Student: The target is a type II toxin-antitoxin system RelE/ParE family toxin from Verrucomicrobiota.

Target sequence: MIRVLLSERIKKTAGKLPPDVREKASQAIADVGPAFGDPHQHRGLGLRKLARRSYEVRVHLQWRVVFIYDGKTLIAYDVMNHDEVLLWLRGQRK

Starting minibinder: QSIPVEEKSDEEIEKISFEDFKAALKDPKGKKKLKKFLKKNGGLLVRSGEFSVRIRPVNDKGDTEVVFARNGDSNEMAEFIKAFFSSQ

Backbone model:
């Protein structure tokens, strides 16, 4: 079984996204969950490591789905644009 | 105070068809009702043919765990997530 946590944060953000971005984000989560444990599939999905436990998938020119892996559960944390990812990563390092 | 994570077996969890799940989410307050139902009942199993998704709350902050069948169709999983995010 494939275990994914949908954070309250991503659920709130998804309701505010343009419909096409929301659809692509939904597809990305569905594709990444089964493939997360197999690094050979990561490039085909556009899955990129951002930090020790953080990953992203580009779902639109400006939008990314951010994931956190805590060693057991893949957390779909939020949907962010490029600048938000950078700002978020700075907060994670400090 | 956080609610402890507790996992029920598929036999013990309330079951609903994917069509009924989508219909329930069309209610303007459907997301709120779903959250309240999951908190009270500890989970929900959504089925459509061979596809199944188990949903359960993991804390009282609204985080929701979704568990898909390992052999589930990626398109069906995406439709489920889209329906979950797109409720009006």

All structures and binding changes here are computed predictions, unconfirmed by measurement.

The first variant has F to E at position 84, where the binder's phenylalanine rests on target L6 and K11. Before I order it, does it hurt binding?

Tutor: Yes, predicted binding suffers. The glutamate still touches L6 and forms a salt bridge with K11, but that charge pair apparently cannot replace the ring's nonpolar surface. The starting sequence remains the working design.

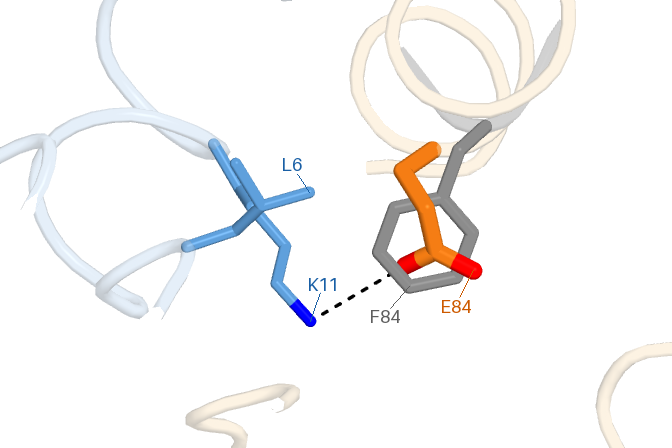
F to E at position 84 near target L6 and K11, with the old side chain gray, the new one orange and target residues blue. The close-ups each come from a single predicted structure, whose polar contacts are dashed; the text goes by what most predictions agree on, which may be fewer bonds.

Student: Binder K82 lies against target E23. With K to L at position 82, is binding tightened or loosened?

Tutor: Greatly loosened, by the look of the prediction. No reliable bound arrangement emerges, so the leucine's contacts are unknown. Losing a positive charge beside the acidic E23 may be responsible.

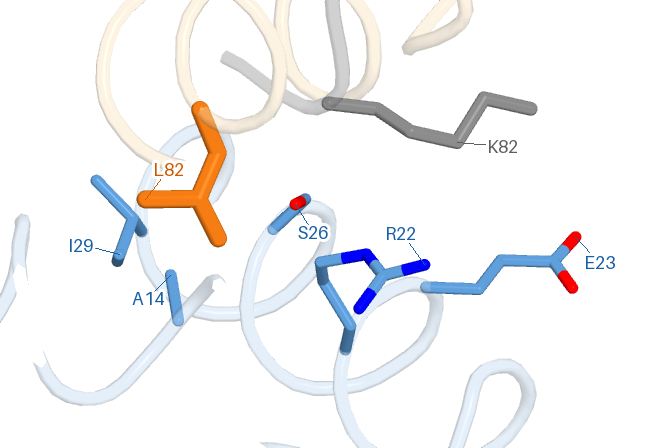
K to L at position 82, with target R22, E23 and S26.

Student: For my report, what is the expected effect of I to H at position 81? The isoleucine sits against target S26, I29 and A30.

Tutor: It is expected to diminish binding sharply. The binder cannot be placed with any certainty. A polar, rigid ring probably suits this largely nonpolar patch of target helix poorly.

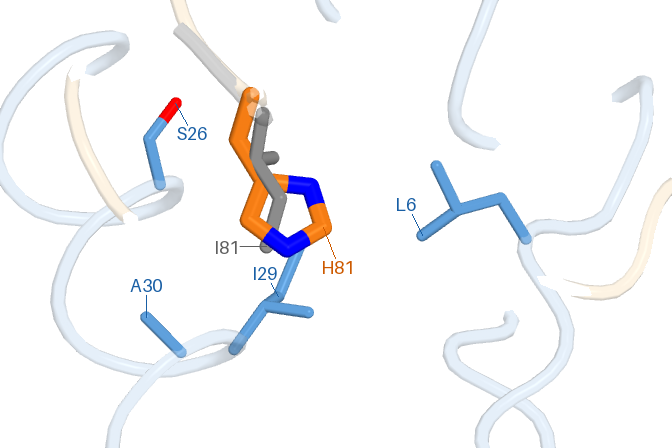
I to H at position 81, with target L6, S26, I29 and A30.

Student: Binder A78 touches target Q27. Does A to V at position 78 improve complementarity?

Tutor: No, modelled binding worsens. Valine still meets Q27, but hydrogen bonds from binder T64 to target K11 and binder S74 to target D31 disappear. The branched side chain may be too bulky for the binder's helix to settle as before.

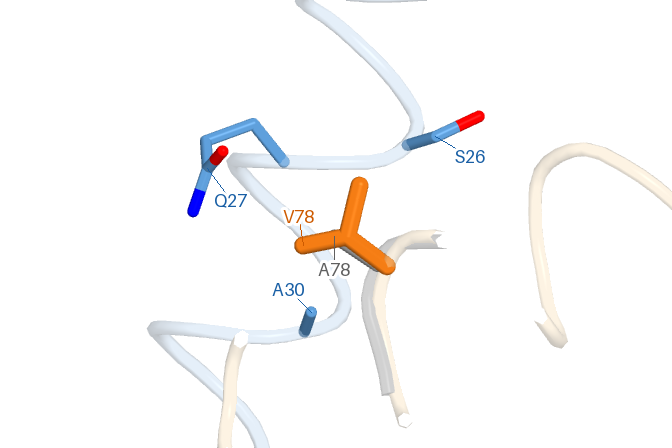
A to V at position 78, with target S26, Q27 and A30.

Student: Next come K to H at position 35 and D to Y at position 63. The lysine grazes target E8, while the loop aspartate contacts target L5 and hydrogen-bonds to E8's backbone. Is affinity left intact?

Tutor: No, predicted affinity drops. The histidine makes no lasting contact, and the tyrosine only brushes E8. Binder V58 leaves L5, and binder G62 and T64 lose their hydrogen bonds to target K11. That suggests a disturbed loop, though neither edit is tested alone.

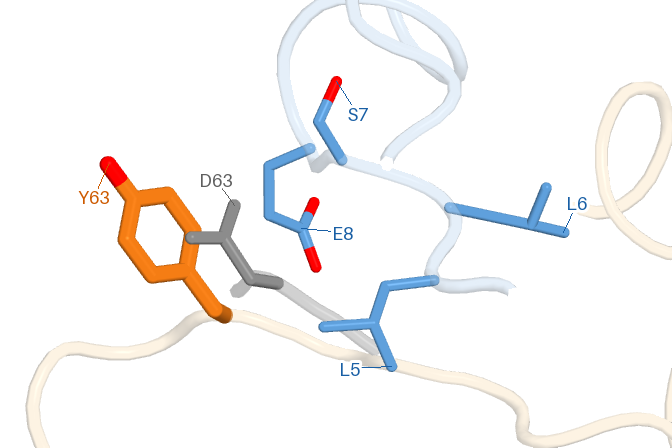
D to Y at position 63, with target L5, L6, S7 and E8.

Student: Binder S74 hydrogen-bonds to target D31. Will S to D at position 74 let the binder engage more strongly?

Tutor: No, less strongly, according to the prediction. The hydrogen bond gives way to two neighboring negative charges, which probably repel.

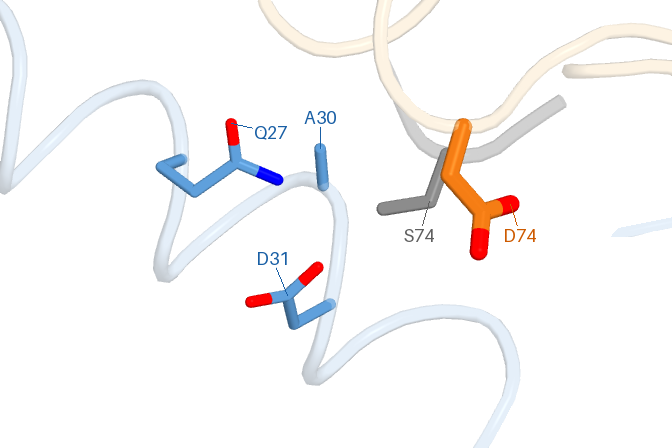
S to D at position 74, with target Q27, A30 and D31.

Student: Suppose I order S to D at position 74 together with N to V at position 75. The serine bonds to target D31, and the asparagine skims target Q27. Does the pair hurt binding?

Tutor: Yes, predicted binding suffers badly. Neither new residue holds a contact, and the backbone hydrogen bond between binder F68 and target I2 is lost. The valine seems to compound the aspartate's harm, although its effect alone is unknown.

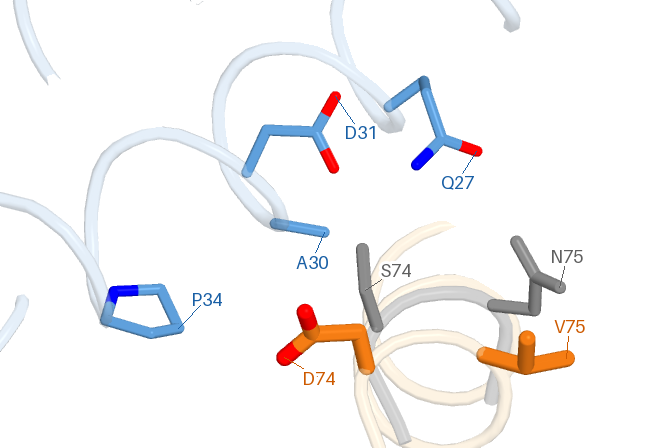
S to D at position 74 and N to V at position 75, with target Q27 and D31.

Student: Binder T64, on a strand, pairs its backbone with target L6 and hydrogen-bonds to target K11. Does T to L at position 64 tighten or loosen binding?

Tutor: It tightens it in the prediction, and this variant becomes the working design. The backbone pairing survives. K11 loses its hydrogen bonds to binder positions 62 and 64 but gains one to binder S87, while binder F85 reaches target S26. The benefit may come from these surrounding adjustments, but the contacts give no clear explanation.

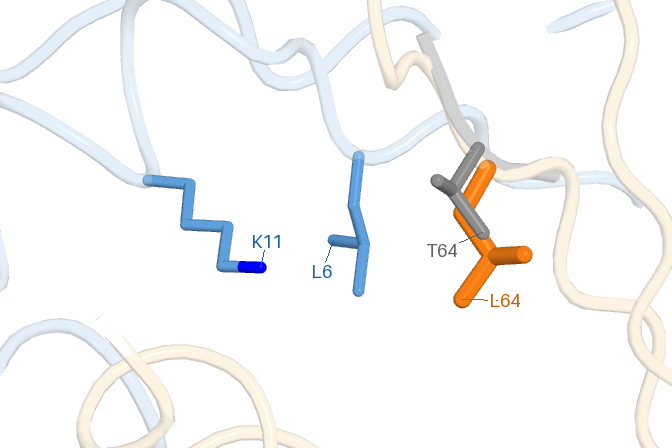
T to L at position 64, with target L6 and K11.

Student: Binder V66 pairs its backbone with target V4 and leans on target L6. In short, what is expected from V to L at position 66?

Tutor: It is expected to enhance binding, so the edit is carried forward. Leucine keeps both contacts. Binder G62 regains its bond to target K11 and binder M77 reaches target I2 and P34, though a few contacts go, including binder S87's bond. The longer side chain plausibly fills the nonpolar space beside L6 better.

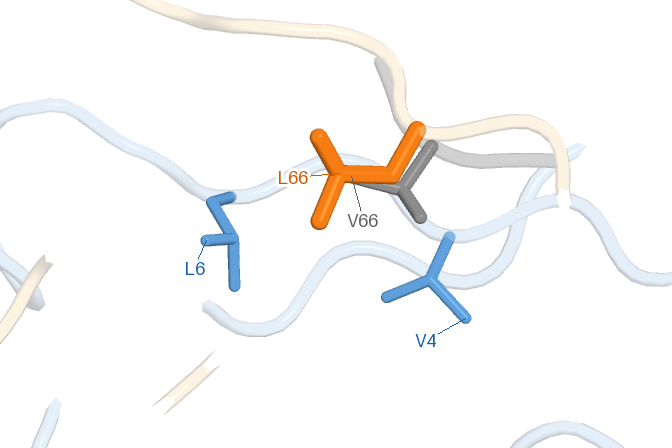
V to L at position 66, with target V4 and L6.

Student: Binder L64 now makes the backbone bond to target L6. Does L to Q at position 64 improve the fit?

Tutor: No, computed binding is about unchanged, and leucine stays. Glutamine keeps the backbone bond and restores a hydrogen bond to target K11, with no net gain. Since polar glutamine matches leucine, their advantage over threonine may lie in shape: both are longer and unbranched next to the backbone.

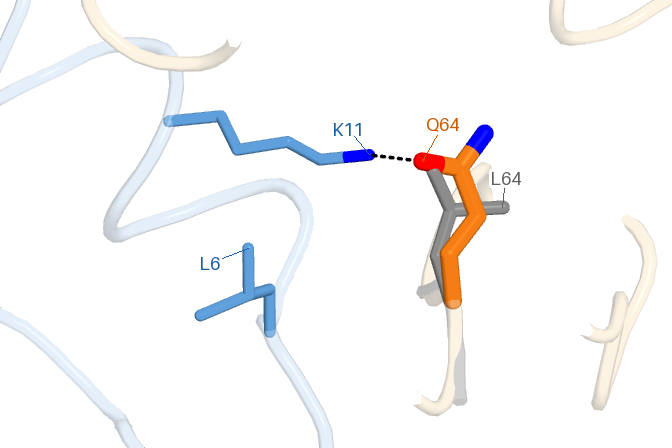
L to Q at position 64, with target L6 and K11.

Student: Take F to I at position 84 with S to A at position 86. The phenylalanine covers target L6 and K11, and the serine just reaches target G15. Does affinity stay as it is?

Tutor: No, predicted affinity increases, and both edits join the working design. Isoleucine keeps L6 and K11, while alanine grazes target R22. Binder F85 gains contact with L6, binder L64 meets K11, and binder E7 forms a salt bridge with target R3, although binder S74 loses its hydrogen bonds. A smaller nonpolar residue at 84 may let its neighbors settle closer, but the credit cannot be split between the edits.

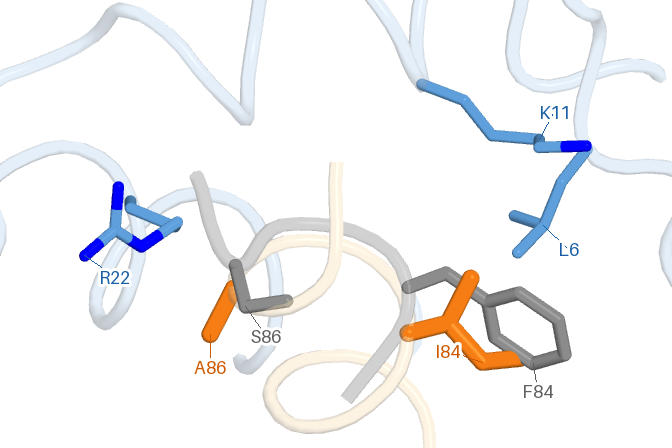
F to I at position 84 and S to A at position 86, with target L6, K11 and R22.

Student: Binder D63 touches target L5 and S7 and bonds to the backbone of target E8. Binder M77 spans target I2, A30 and P34. Will D to N at position 63 plus M to L at position 77 give stronger engagement?

Tutor: No, it is predicted to be about as strong, so neither is kept. Asparagine preserves the L5 contact and the hydrogen bond, suggesting that the charge is dispensable. Leucine touches only A30, but binder F68 picks up target I2, V4 and P34, which may compensate.

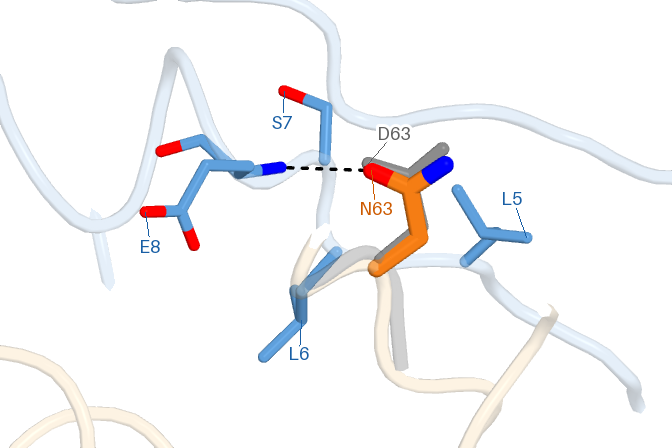
D to N at position 63, with target L5, S7 and E8.

Student: Binder F85 nestles among target L6, I10, K11, A14, R22, S26 and I29. Before F to Q at position 85 goes on the order sheet, does it hurt binding?

Tutor: Yes, modelled binding suffers. Glutamine retains part of the pocket but loses I10, S26 and I29. A slim polar side chain probably cannot fill this largely nonpolar hollow between the target's helices as the ring does.

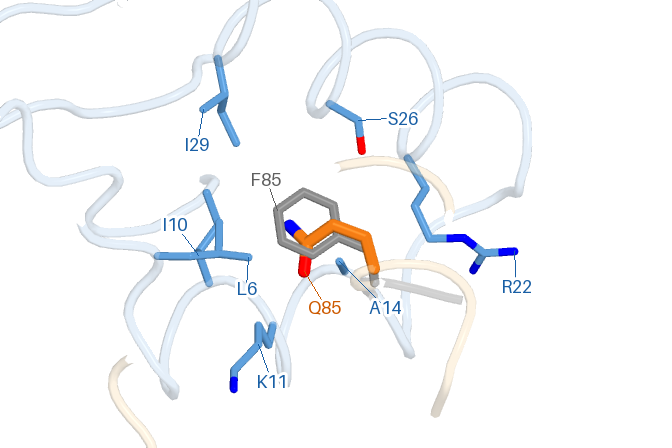
F to Q at position 85, with target L6, I10, A14, S26 and I29.

Student: With V to E at position 67 and F to L at position 85, is binding tightened or loosened? The valine lies on target M1 and R3, and the phenylalanine occupies that same pocket.

Tutor: Loosened, going by the prediction. Glutamate keeps M1 and forms a salt bridge with R3, but binder E7 loses its own. Leucine reaches only target K11, A14 and R22. An underfilled pocket is a likely cause, as with glutamine, though either edit could contribute.

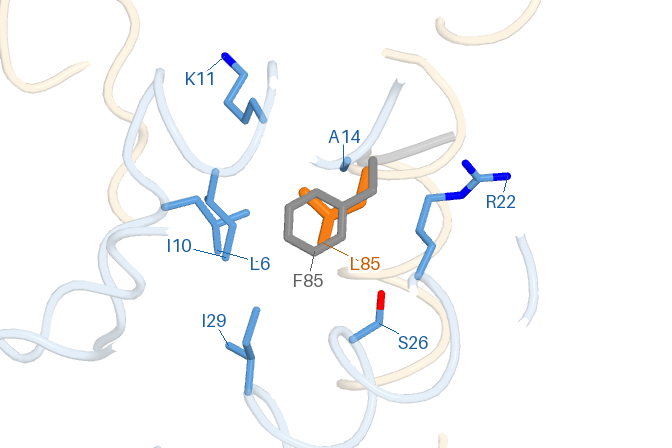
F to L at position 85, with target L6, I10, K11, A14, R22 and I29.

Student: What effect should I report for A to G at position 78, where alanine rests on target Q27?

Tutor: Essentially none is expected, and alanine stays. Glycine lightly brushes target S26, Q27 and A30. Given the result with valine, being small seems to matter more here than the methyl group's contact.

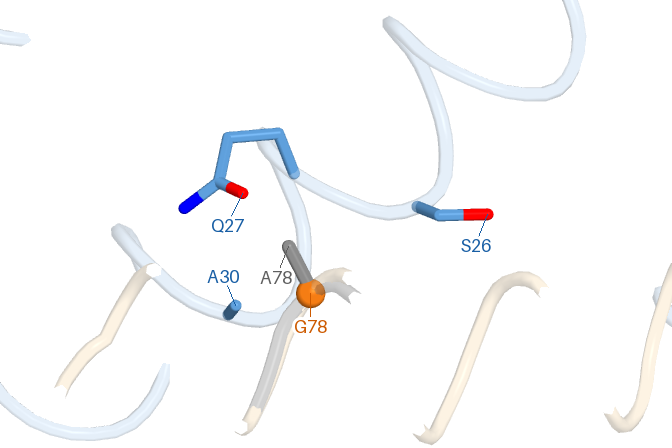
A to G at position 78, with target S26, Q27 and A30.

Student: Binder L66 pairs with target V4 and touches target L6, while binder V67 contacts target M1 and R3. Do L to D at position 66 and V to M at position 67 improve complementarity?

Tutor: No, predicted binding is far worse. Methionine takes over the V4 pairing and L6 contact, while aspartate meets target L5 and forms a salt bridge with R3. The strand appears to slip by one residue, perhaps to avoid burying a charge, and binder G62 and D63 lose contacts in the adjoining loop.

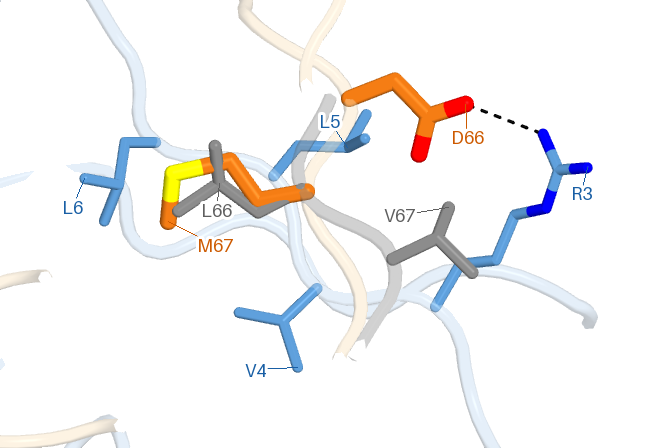
L to D at position 66 and V to M at position 67, with the old binder laid onto the new pose beside target R3, V4, L5 and L6.

Student: Binder I81 still sits against target S26, I29 and A30. Does I to M at position 81 leave affinity intact?

Tutor: Yes, computed affinity is intact, and the working design keeps isoleucine. Methionine holds S26 and I29 and trades A30 for target L6. Unlike histidine, it is flexible and nonpolar, which probably explains why it is tolerated.

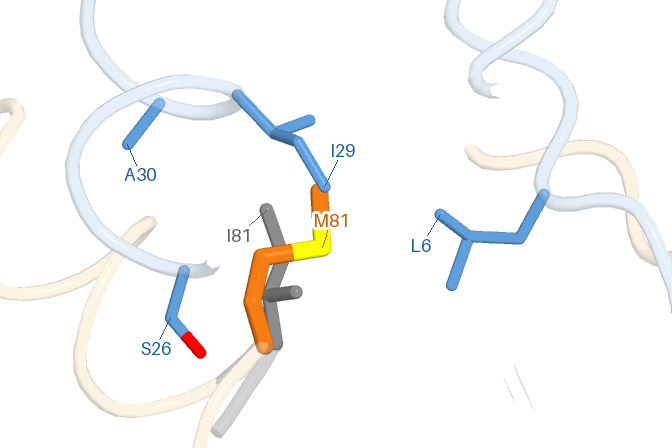
I to M at position 81, with target L6, S26, I29 and A30.

Student: By now, binder S74 only skims target Q27, A30 and D31. Will S to L at position 74 let the binder engage more strongly?

Tutor: Yes, more strongly in the prediction, and the edit is kept. Leucine lightly touches those residues and target P34. Binder F68 takes over target I2 and P34 from binder M77, and binder R70 also meets I2. Leucine avoids aspartate's charge conflict, but its contacts are so light that the gain may be indirect.

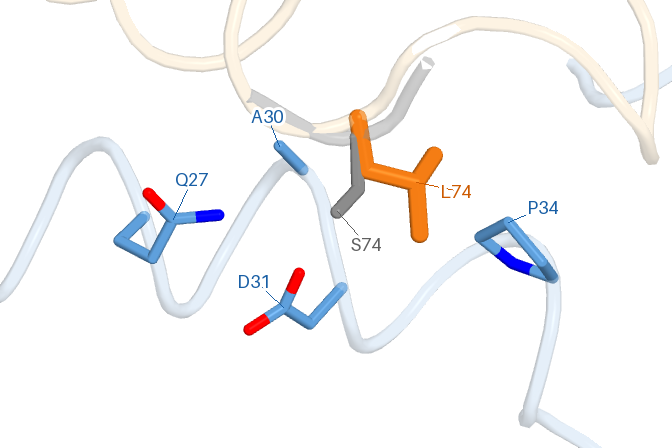
S to L at position 74, with target Q27, A30, D31 and P34.

Student: Which design is best overall?

Tutor: This last working design, which is predicted to bind far better than the start and has a confidently modelled interface. It carries T to L at position 64, V to L at position 66, S to L at position 74, F to I at position 84 and S to A at position 86.

Final sequence: QSIPVEEKSDEEIEKISFEDFKAALKDPKGKKKLKKFLKKNGGLLVRSGEFSVRIRPVNDKGDLELVFARNGDLNEMAEFIKAIFASQ

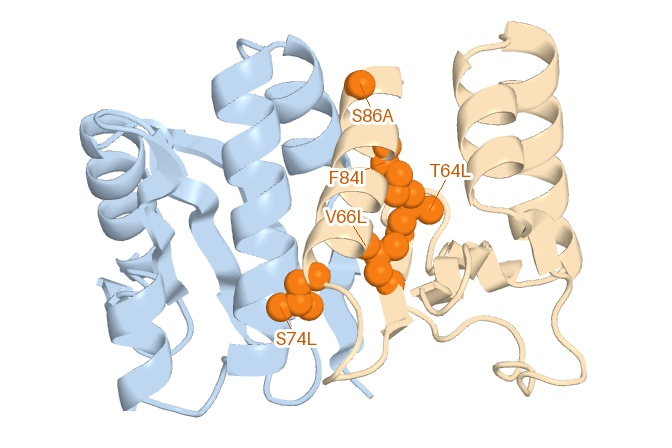
The final complex, with the target pale blue, the binder pale orange and side chains that differ from the start as orange spheres.

Student: What does this target want from a binder?

Tutor: The predictions favor a binder strand whose positions 64, 66 and 68 pair with the backbone of target L6, V4 and I2. Leucine or glutamine suits 64, and leucine suits 66. In the preceding loop, aspartate or asparagine at 63 can bond to the backbone of target E8.

On the binder's helix, they favor phenylalanine filling the pocket at 85, nonpolar side chains at 81 and 84, lysine at 82 near target E23, a small residue at 78 and leucine at 74.

They disfavor acidic residues at binder positions 74 and 84, and probably 66, along with polar replacements at 81 and 85, leucine at 82 and extra bulk at 78. Every variant that trades a nonpolar side chain for a salt bridge is predicted to bind worse, so preserving strand pairing and nonpolar packing comes first.